# Mutating a nanobody against a sponge CARD protein

The surface this nanobody covers is largely helical, with a stretch of loop, and it mixes charged and polar side chains with small hydrophobic ones. It belongs to a CARD domain-containing protein from the sponge Amphimedon queenslandica.

Target sequence: NPKDILRTHSDKLVHAISVNLYNVTDALYAKELIPQQTKDEVHVQGVADNKKASNLVYVLEGQLESSLNPEQYLIDICHVLINQQHRTLTDIATSILHQLGECVCVYIISDQYSHYISIH

Starting nanobody: QVQLQESGGGLVQAGGSLRLSCAVSGISVNKATNYWYRQAPGKQRELVAIIYVDGDIAYADSAKGRFTISRDNTKNTVYLQMDNLKPEDTAVYYCNARRRGATYWGQGTQVTVSS

Modelled complex:
């Protein structure tokens, strides 16, 4: 189920997100996947990026748990992660999508090339 | 039923101090992340201070060095000690708590700092 899938990847997500924290946060907010409060929290001073990333993943888990459509919510998160065009985030996101049983089209924009992952 | 009630606001001269209180019922303050926000007339609500579940604390730049967030688990209350107050600190101050996927707001308390 989506909650267990996200939880299994949470440690990897915390580390990967902390390297690209602000861009990931702003993209999640732009897609209405996190509330304004979470965006504001990430932008405060005096908290280490890995702590902020841990808190962000905790918020995602809570939002997923309360979502009317948890599978779609997790899919939407994964698309944001892939759009960061960061190898580690893409690897995590595609692993999550594979576990959801989704047919995944992954675009890697390096000279306009793209790759697809087909799930039967 | 979760309820948050702010108190301790009022009129104070610049350079003075105030202590705001946020009495919480329905959840334990030590099992939530607790926030103070403020909103000045005609401005967007802005974050002032955070105290996380594990006790770590963060401040907005405008509050750093002058404001102190704390909590008292036995009274289930969150505090904002505000020192060296300036006219630009004039705002309605709101406490807020987040636990899991839910967030809760108080009604706010007015702080007015005269020059």
């Amino acid at each position: 189920n989506p909650k267990d899938i996200l939880r299994t990847h949470s440690d990897k997500l915390v580390h990967a997100i902390s390297v690209n924290l602000y861009n990931v946060t702003d993209a999640l907010y732009a897609k209405e996947l996190i509330p304004q409060q979470t965006k504001d929290e990430v932008h405060v001073q005096g908290v280490a990026d890995n702590k902020k990333a841990s808190n962000l993943v905790y918020v995602l888990e809570g939002q997923l748990e309360s979502s009317l459509n948890p599978e779609q919510y997790l899919i939407d998160i994964c698309h944001v992660l892939i759009n960061q065009q960061h190898r580690t985030l893409t690897d995590i996101a595609t692993s999550i999508l594979h576990q959801l049983g989704e047919c995944v089209c992954v675009y890697i924009i390096s000279d306009q090339y793209s790759h697809y992952i087909s799930i039967h | 039923q979760v309820q948050l009630q702010e108190s301790g606001g009022g009129l104070v001269q610049a350079g003075g101090s105030l202590r705001l209180s946020c009495a919480v019922s329905g959840i334990s303050v030590n099992k939530a992340t607790n926030y103070w926000y403020r909103q000045a007339p005609g401005k967007q609500r802005e974050l002032v201070a955070i105290i996380y579940v594990d006790g770590d604390i963060a401040y907005a730049d405008s509050a750093k060095g002058r404001f102190t967030i704390s909590r008292d688990n036995t009274k289930n209350t969150v505090y904002l000690q505000m020192d060296n107050l300036k006219p630009e600190d004039t705002a309605v101050y709101y406490c807020n708590a987040r636990r899991r996927g839910a967030t809760y707001w108080g009604q706010g308390t007015q702080v007015t700092v005269s020059s």

Residues are numbered sequentially along each chain, not by an antibody scheme. All structures and binding changes here are computed, and none has been checked by measurement. Each round mutates the parent sequence, the best design up to that point.

At the start, the binder's Tyr35, Tyr52 and Arg98 engage target Glu41, while its Asp54 and Asp56 pair with target Lys51. Its Leu47, Ile50 and Ala58 rest against target Val44.

## Round 1: Arg98 to Val

What does a small hydrophobic side chain do at this CDR3 position?

Prediction: Predicted affinity decreases. Arg98 hydrogen-bonds to target Gln37 and Thr38 and forms a salt bridge with Glu41. Valine is probably too short to offer anything in exchange, and the model cannot place the mutant reliably.

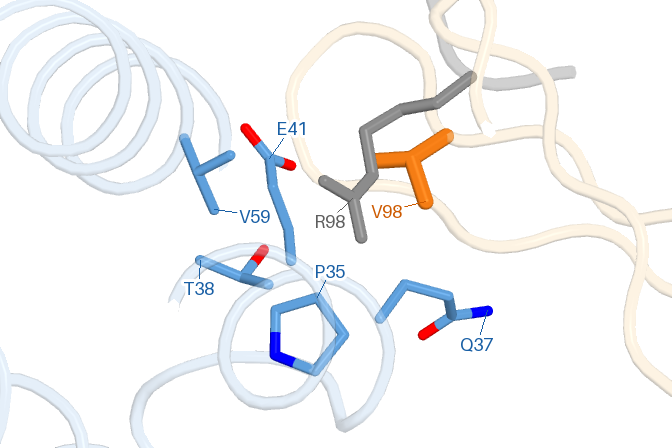
Arg98 to Val near target Gln37, Thr38 and Glu41, with the old side chain gray, the new one orange and target residues blue. In every panel, a dashed line is a polar contact in that particular model; the text counts only contacts that most of the models share.

## Round 2: Tyr35 to Trp and Asp56 to Tyr

How does the interface respond to two larger aromatics?

Prediction: The binder is less likely to bind, by the model. The mutations remove the CDR1 hydroxyl that bonds to target Glu41 and a CDR2 charge that pairs with Lys51. No dependable complex emerges, and either loss could be responsible.

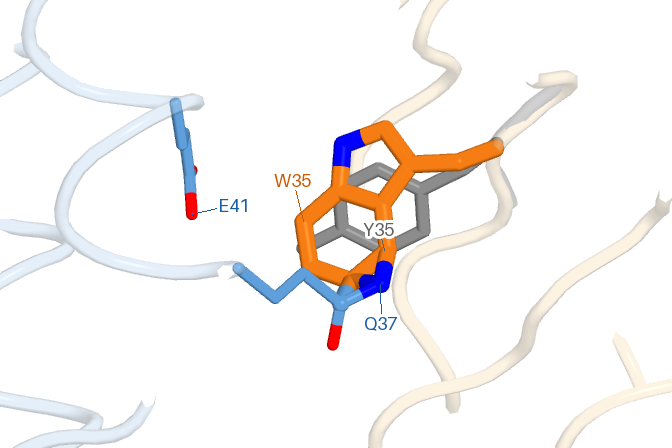
Tyr35 to Trp beside target Gln37 and Glu41.

## Round 3: Asp54 to Glu

Does length matter when the charge stays the same?

Prediction: It appears to, since predicted affinity decreases. Asp54 forms a salt bridge with target Lys51, and the mutant's placement is uncertain. The extra methylene may carry the carboxylate out of position.

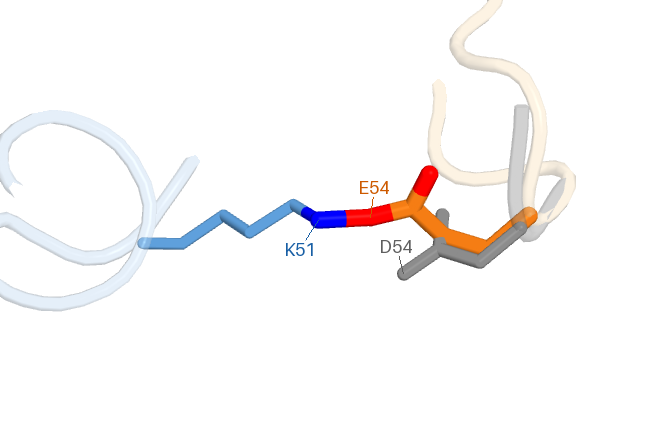
Asp54 to Glu beside target Lys51.

## Round 4: Ala58 to Phe and Arg98 to Val

What happens when a CDR2 ring accompanies the valine?

Prediction: Modelled affinity goes down. The parent's Ala58 sits against target Val44 and its Arg98 bridges to Glu41, but the mutant finds no convincing fit. Val98 already scores as a loss alone, so phenylalanine's own effect is unclear.

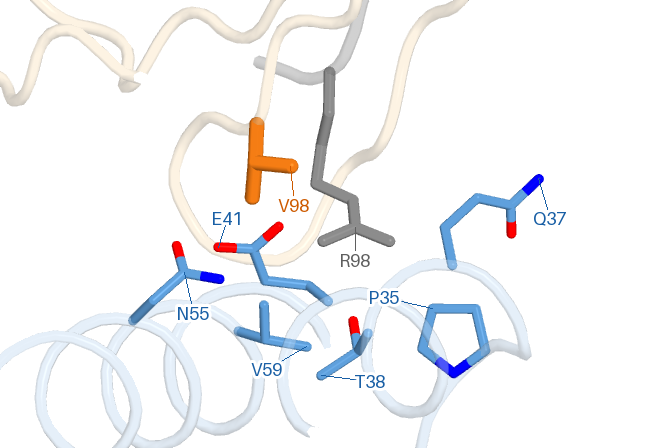
Arg98 to Val near target Gln37, Thr38 and Glu41.

## Round 5: Ala58 to Gly and Gly101 to Ala

What comes of removing a methyl in CDR2 and adding one in CDR3?

Prediction: Predicted affinity increases greatly, and both mutations enter the parent sequence. Gly58 only brushes target Val44, Gln45 and Val47, but binder Tyr59 gains a backbone-to-backbone hydrogen bond with Gln45, and binder Lys64 settles against that residue too. Losing the methyl may let the backbones approach. Ala101 extends glycine's faint contact with target Gly62 to Gln63 and Ser66, so the credit cannot be divided.

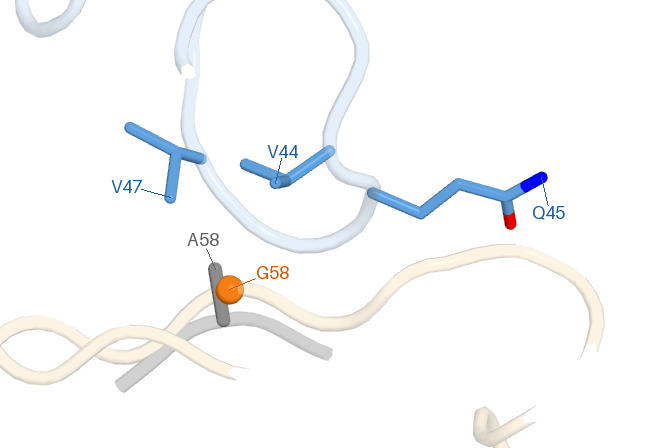
Ala58 to Gly beside target Val44, Gln45 and Val47.

## Round 6: Gly58 to Ser and Asn96 to Trp

How do a small hydroxyl and a large ring fare together?

Prediction: This pair is much less likely to bind, by the model, which leaves the complex unresolved. Serine could crowd the approach of Gly58 to the target's Val44 and Gln45. Tryptophan replaces an amide that hydrogen-bonds to target Gln37.

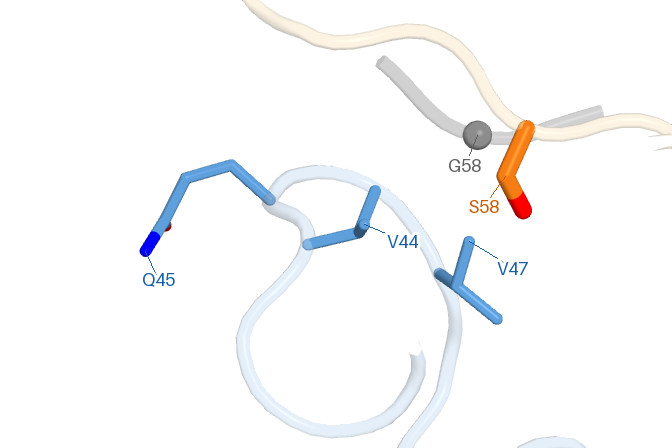
Gly58 to Ser beside target Val44, Gln45 and Val47.

## Round 7: Arg100 to Lys

Are the two basic residues interchangeable here?

Prediction: Predicted affinity is about the same, and the parent stays. Lysine keeps arginine's salt bridge with target Glu65 and adds packing and a backbone hydrogen bond with target Tyr58. Binder Ala101 also meets Gly62, but binder Asp56 loses its bridge to Lys51, perhaps cancelling the gains.

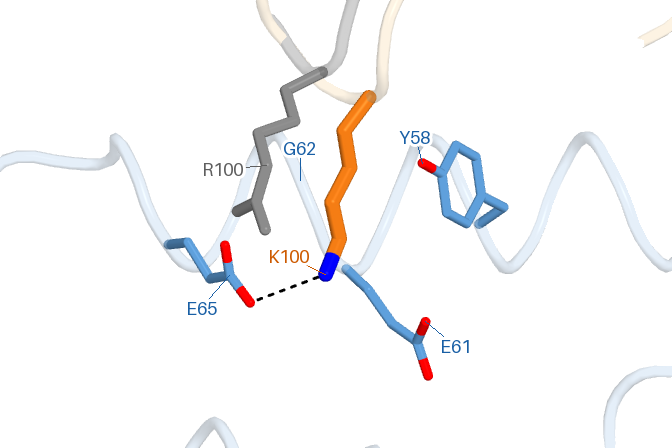
Arg100 to Lys near target Tyr58, Glu61 and Glu65.

## Round 8: Tyr35 to Thr and Asn96 to Met

What follows from changing two neighbors of target Gln37?

Prediction: Computed affinity decreases. Thr35 makes no lasting contact, whereas tyrosine reaches target Gln37 and Glu41. Met96 lies against Gln37 without asparagine's hydrogen bond. New contacts elsewhere, including a salt bridge from binder Arg100 to target Glu61, evidently do not compensate.

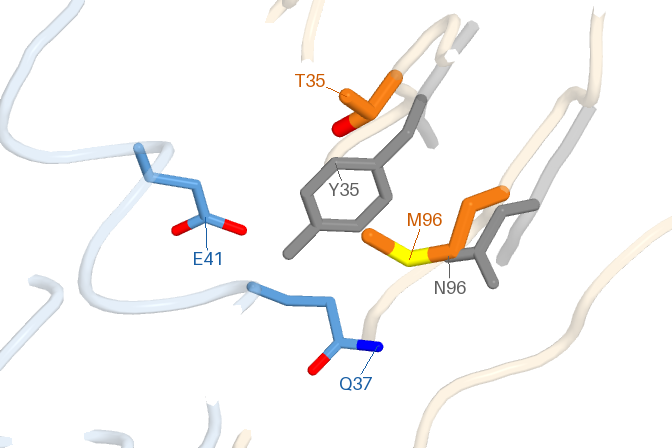
Tyr35 to Thr and Asn96 to Met near target Gln37 and Glu41.

## Round 9: Tyr59 to Gln and Thr103 to Ala

What role do these CDR2 and CDR3 side chains play?

Prediction: Binding becomes less likely, by the model. Gln59 keeps the backbone bond to target Gln45, and Ala103 grazes target Gln37 just as threonine does. The contacts do not explain the drop.

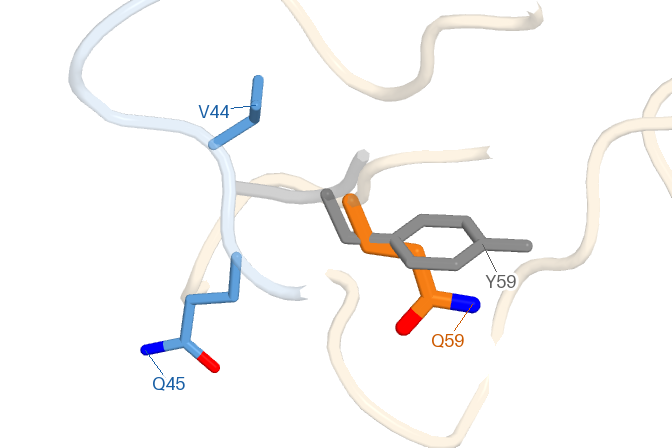
Tyr59 to Gln beside target Val44 and Gln45.

## Round 10: Tyr35 to Arg and Asn96 to Gln

How do longer polar side chains suit these positions?

Prediction: Predicted affinity decreases sharply. In principle arginine could pair with target Glu41, as the tyrosine hydroxyl does, and glutamine could inherit asparagine's bond to Gln37. Yet no trustworthy arrangement appears, suggesting that shape matters at one or both sites.

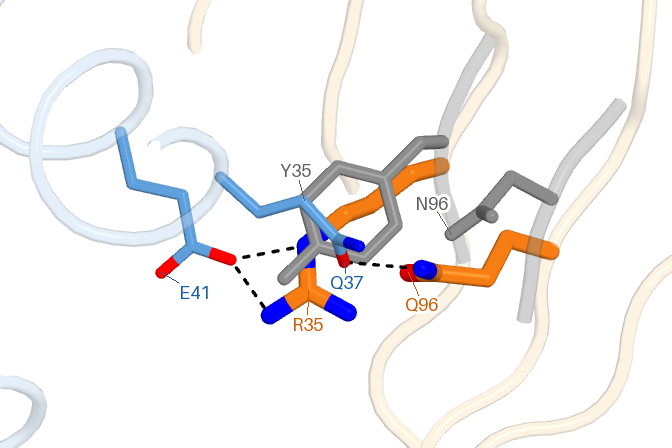
Tyr35 to Arg and Asn96 to Gln near target Gln37 and Glu41.

## Round 11: Tyr35 to Lys and Ile57 to Val

What about an amine in CDR1 with a shorter branch in CDR2?

Prediction: The model makes binding far less likely and cannot settle on an orientation. Ile57 only skims target Gln45, Gly46 and Val47. Losing Tyr35's contacts with Gln37 and Glu41 is therefore the more plausible cause, though it is not isolated.

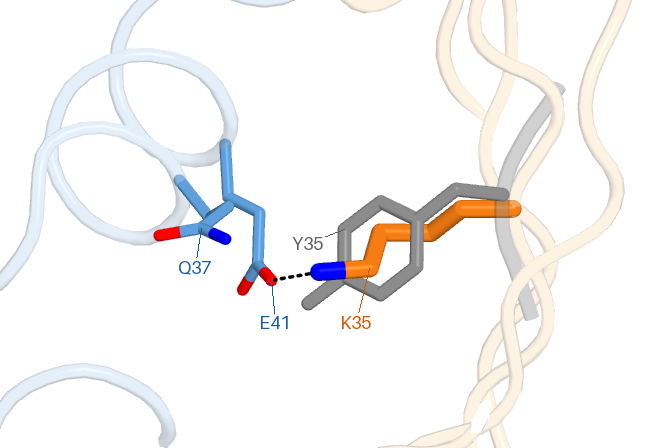
Tyr35 to Lys beside target Gln37 and Glu41.

## Round 12: Ile50 to Leu and Val53 to Met

What does reshaping two hydrophobic CDR2 residues do?

Prediction: Predicted affinity increases, and both mutations carry forward. Leu50 keeps isoleucine's packing against target Glu41 and Val44. Met53 reaches target Tyr58, where valine has no stable partner, and binder Leu47 gains contact with Glu41. Fuller nonpolar packing may explain the result, but neither mutation is tested alone.

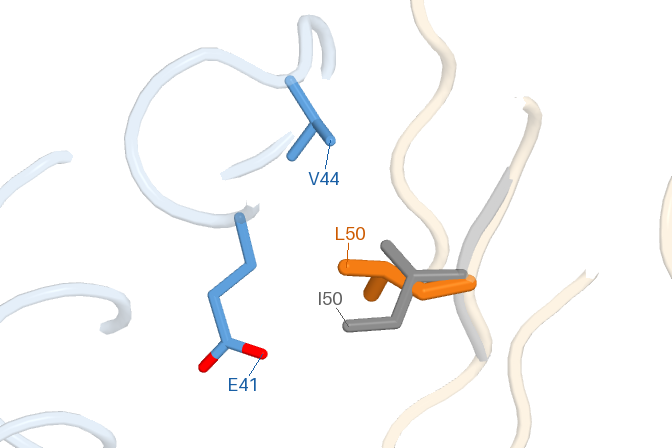
Ile50 to Leu beside target Glu41 and Val44.

## Round 13: Arg98 to Tyr

How does an aromatic ring compare with arginine?

Prediction: The binder is more likely to bind, by the model, and Tyr98 joins the parent sequence. By this stage Arg98 only hydrogen-bonds to target Gln37. Tyrosine lies against Pro35, Gln37 and Val59 and bonds to Gln63, apparently combining reach and polarity that valine lacks. Binder Tyr37 also trades its hydrogen bond with target Gln37 for one with Asp40 and packs against both.

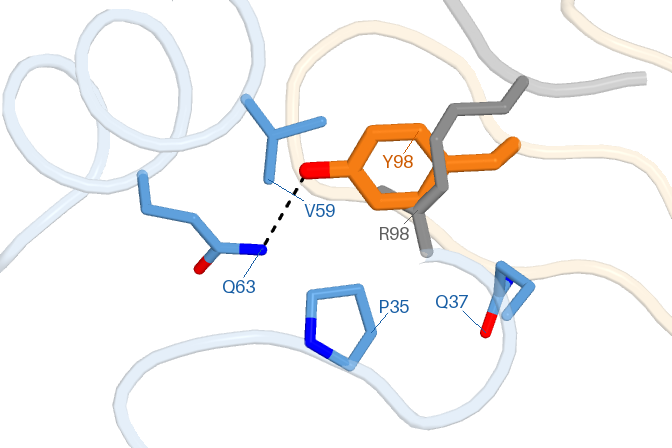
Arg98 to Tyr among target Pro35, Gln37, Val59 and Gln63.

## Round 14: Tyr35 to Pro

What is the effect of proline alone in CDR1?

Prediction: Predicted affinity falls steeply. Proline loses tyrosine's hold on target Gln37 and Glu41, and hydrogen bonds from binder Tyr52 to Glu41 and Asn96 to Gln37 disappear too. Binder Arg100 gains some packing, to little apparent benefit. Tyr35 may steady its neighbors, although proline could also distort the backbone.

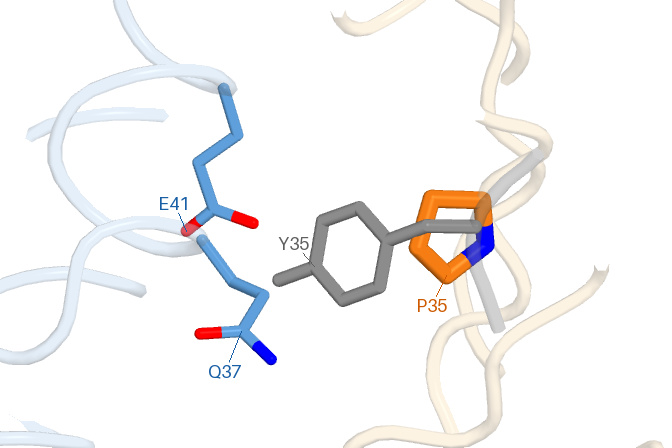
Tyr35 to Pro beside target Gln37 and Glu41.

## Round 15: Arg100 to Glu

What happens when this CDR3 charge is reversed?

Prediction: Modelled affinity hardly changes, so the parent is kept. Glutamate gives up the salt bridge with target Glu65 and finds no regular partner, while binder Asn96 loses its bond to Gln37. As lysine is also neutral in effect, position 100 probably contributes little.

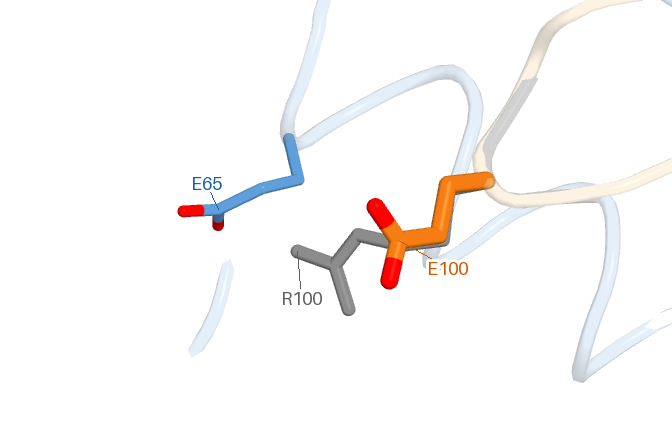
Arg100 to Glu near target Glu65.

## Round 16: Thr33 to Phe

What does an extra ring in CDR1 contribute?

Prediction: The chance of binding stays level, by the model, and the parent keeps threonine. Thr33 just grazes target Asn55, whereas phenylalanine packs against Asn55 and Tyr58. That gain may be offset as binder Tyr52 loses packing with Lys51 and Asn96 loses its bond to Gln37.

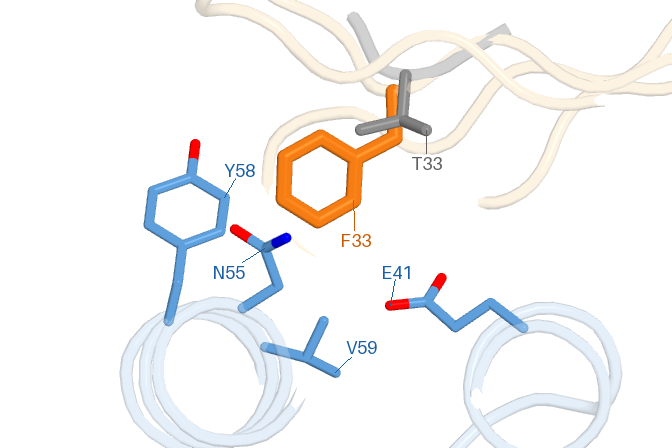
Thr33 to Phe near target Asn55 and Tyr58.

## Round 17: Tyr35 to Leu and Ile57 to Pro

How do leucine in CDR1 and proline in CDR2 combine?

Prediction: There is a large decrease in predicted affinity. Leu35 still rests on target Gln37 but cannot hydrogen-bond to Glu41. Pro57 keeps isoleucine's light contact with target residues 45 to 47. The missing hydroxyl is a likely culprit, though proline may also strain CDR2.

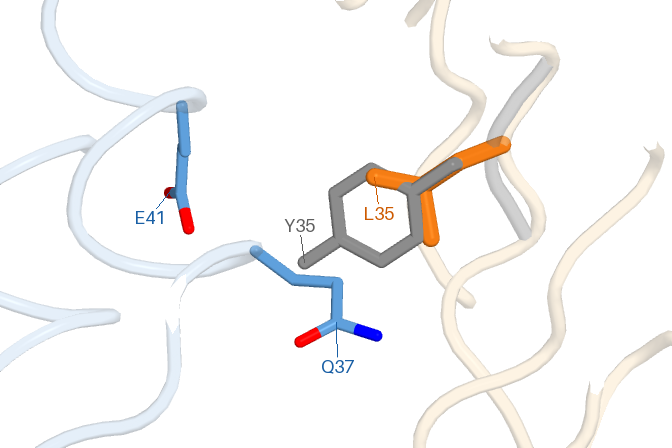
Tyr35 to Leu beside target Gln37 and Glu41.

## What this target wants from a binder

The best design comes from round 13 and carries Ile50 to Leu, Val53 to Met, Ala58 to Gly, Arg98 to Tyr and Gly101 to Ala. Its predicted affinity is far above the starting nanobody's, and its interface is modelled with confidence.

Final sequence: QVQLQESGGGLVQAGGSLRLSCAVSGISVNKATNYWYRQAPGKQRELVALIYMDGDIGYADSAKGRFTISRDNTKNTVYLQMDNLKPEDTAVYYCNAYRRAATYWGQGTQVTVSS

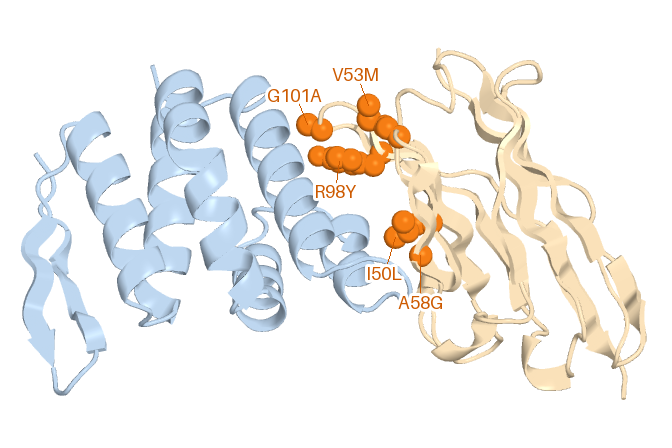
The final complex, with the target pale blue, the binder pale orange and the side chains that differ from the start as orange spheres.

The predictions favor binder tyrosines around target Gln37, Asp40 and Glu41. Tyr35 and Tyr52 hydrogen-bond to Glu41, Tyr37 bonds to Asp40, and Tyr98 spans Pro35, Gln37, Val59 and Gln63. Nearby, the small amide of binder Asn96 bonds to Gln37.

Target Val44 is covered by binder Leu47 and Leu50, and target Lys51 by the short acids Asp54 and Asp56. Gly58 appears to leave room for the binder's backbone to meet target Gln45, although its gain came together with Ala101, as Leu50's did with Met53. Binder positions 33 and 100 tolerate the changes tried without predicted benefit.

The predictions argue against lengthening Asp54 or shrinking position 98 to valine. Larger residues at binder positions 58 and 96 also fare poorly, though only in paired mutations. Above all, they favor keeping Tyr35: every design that replaces it, alone or with another mutation, loses predicted affinity.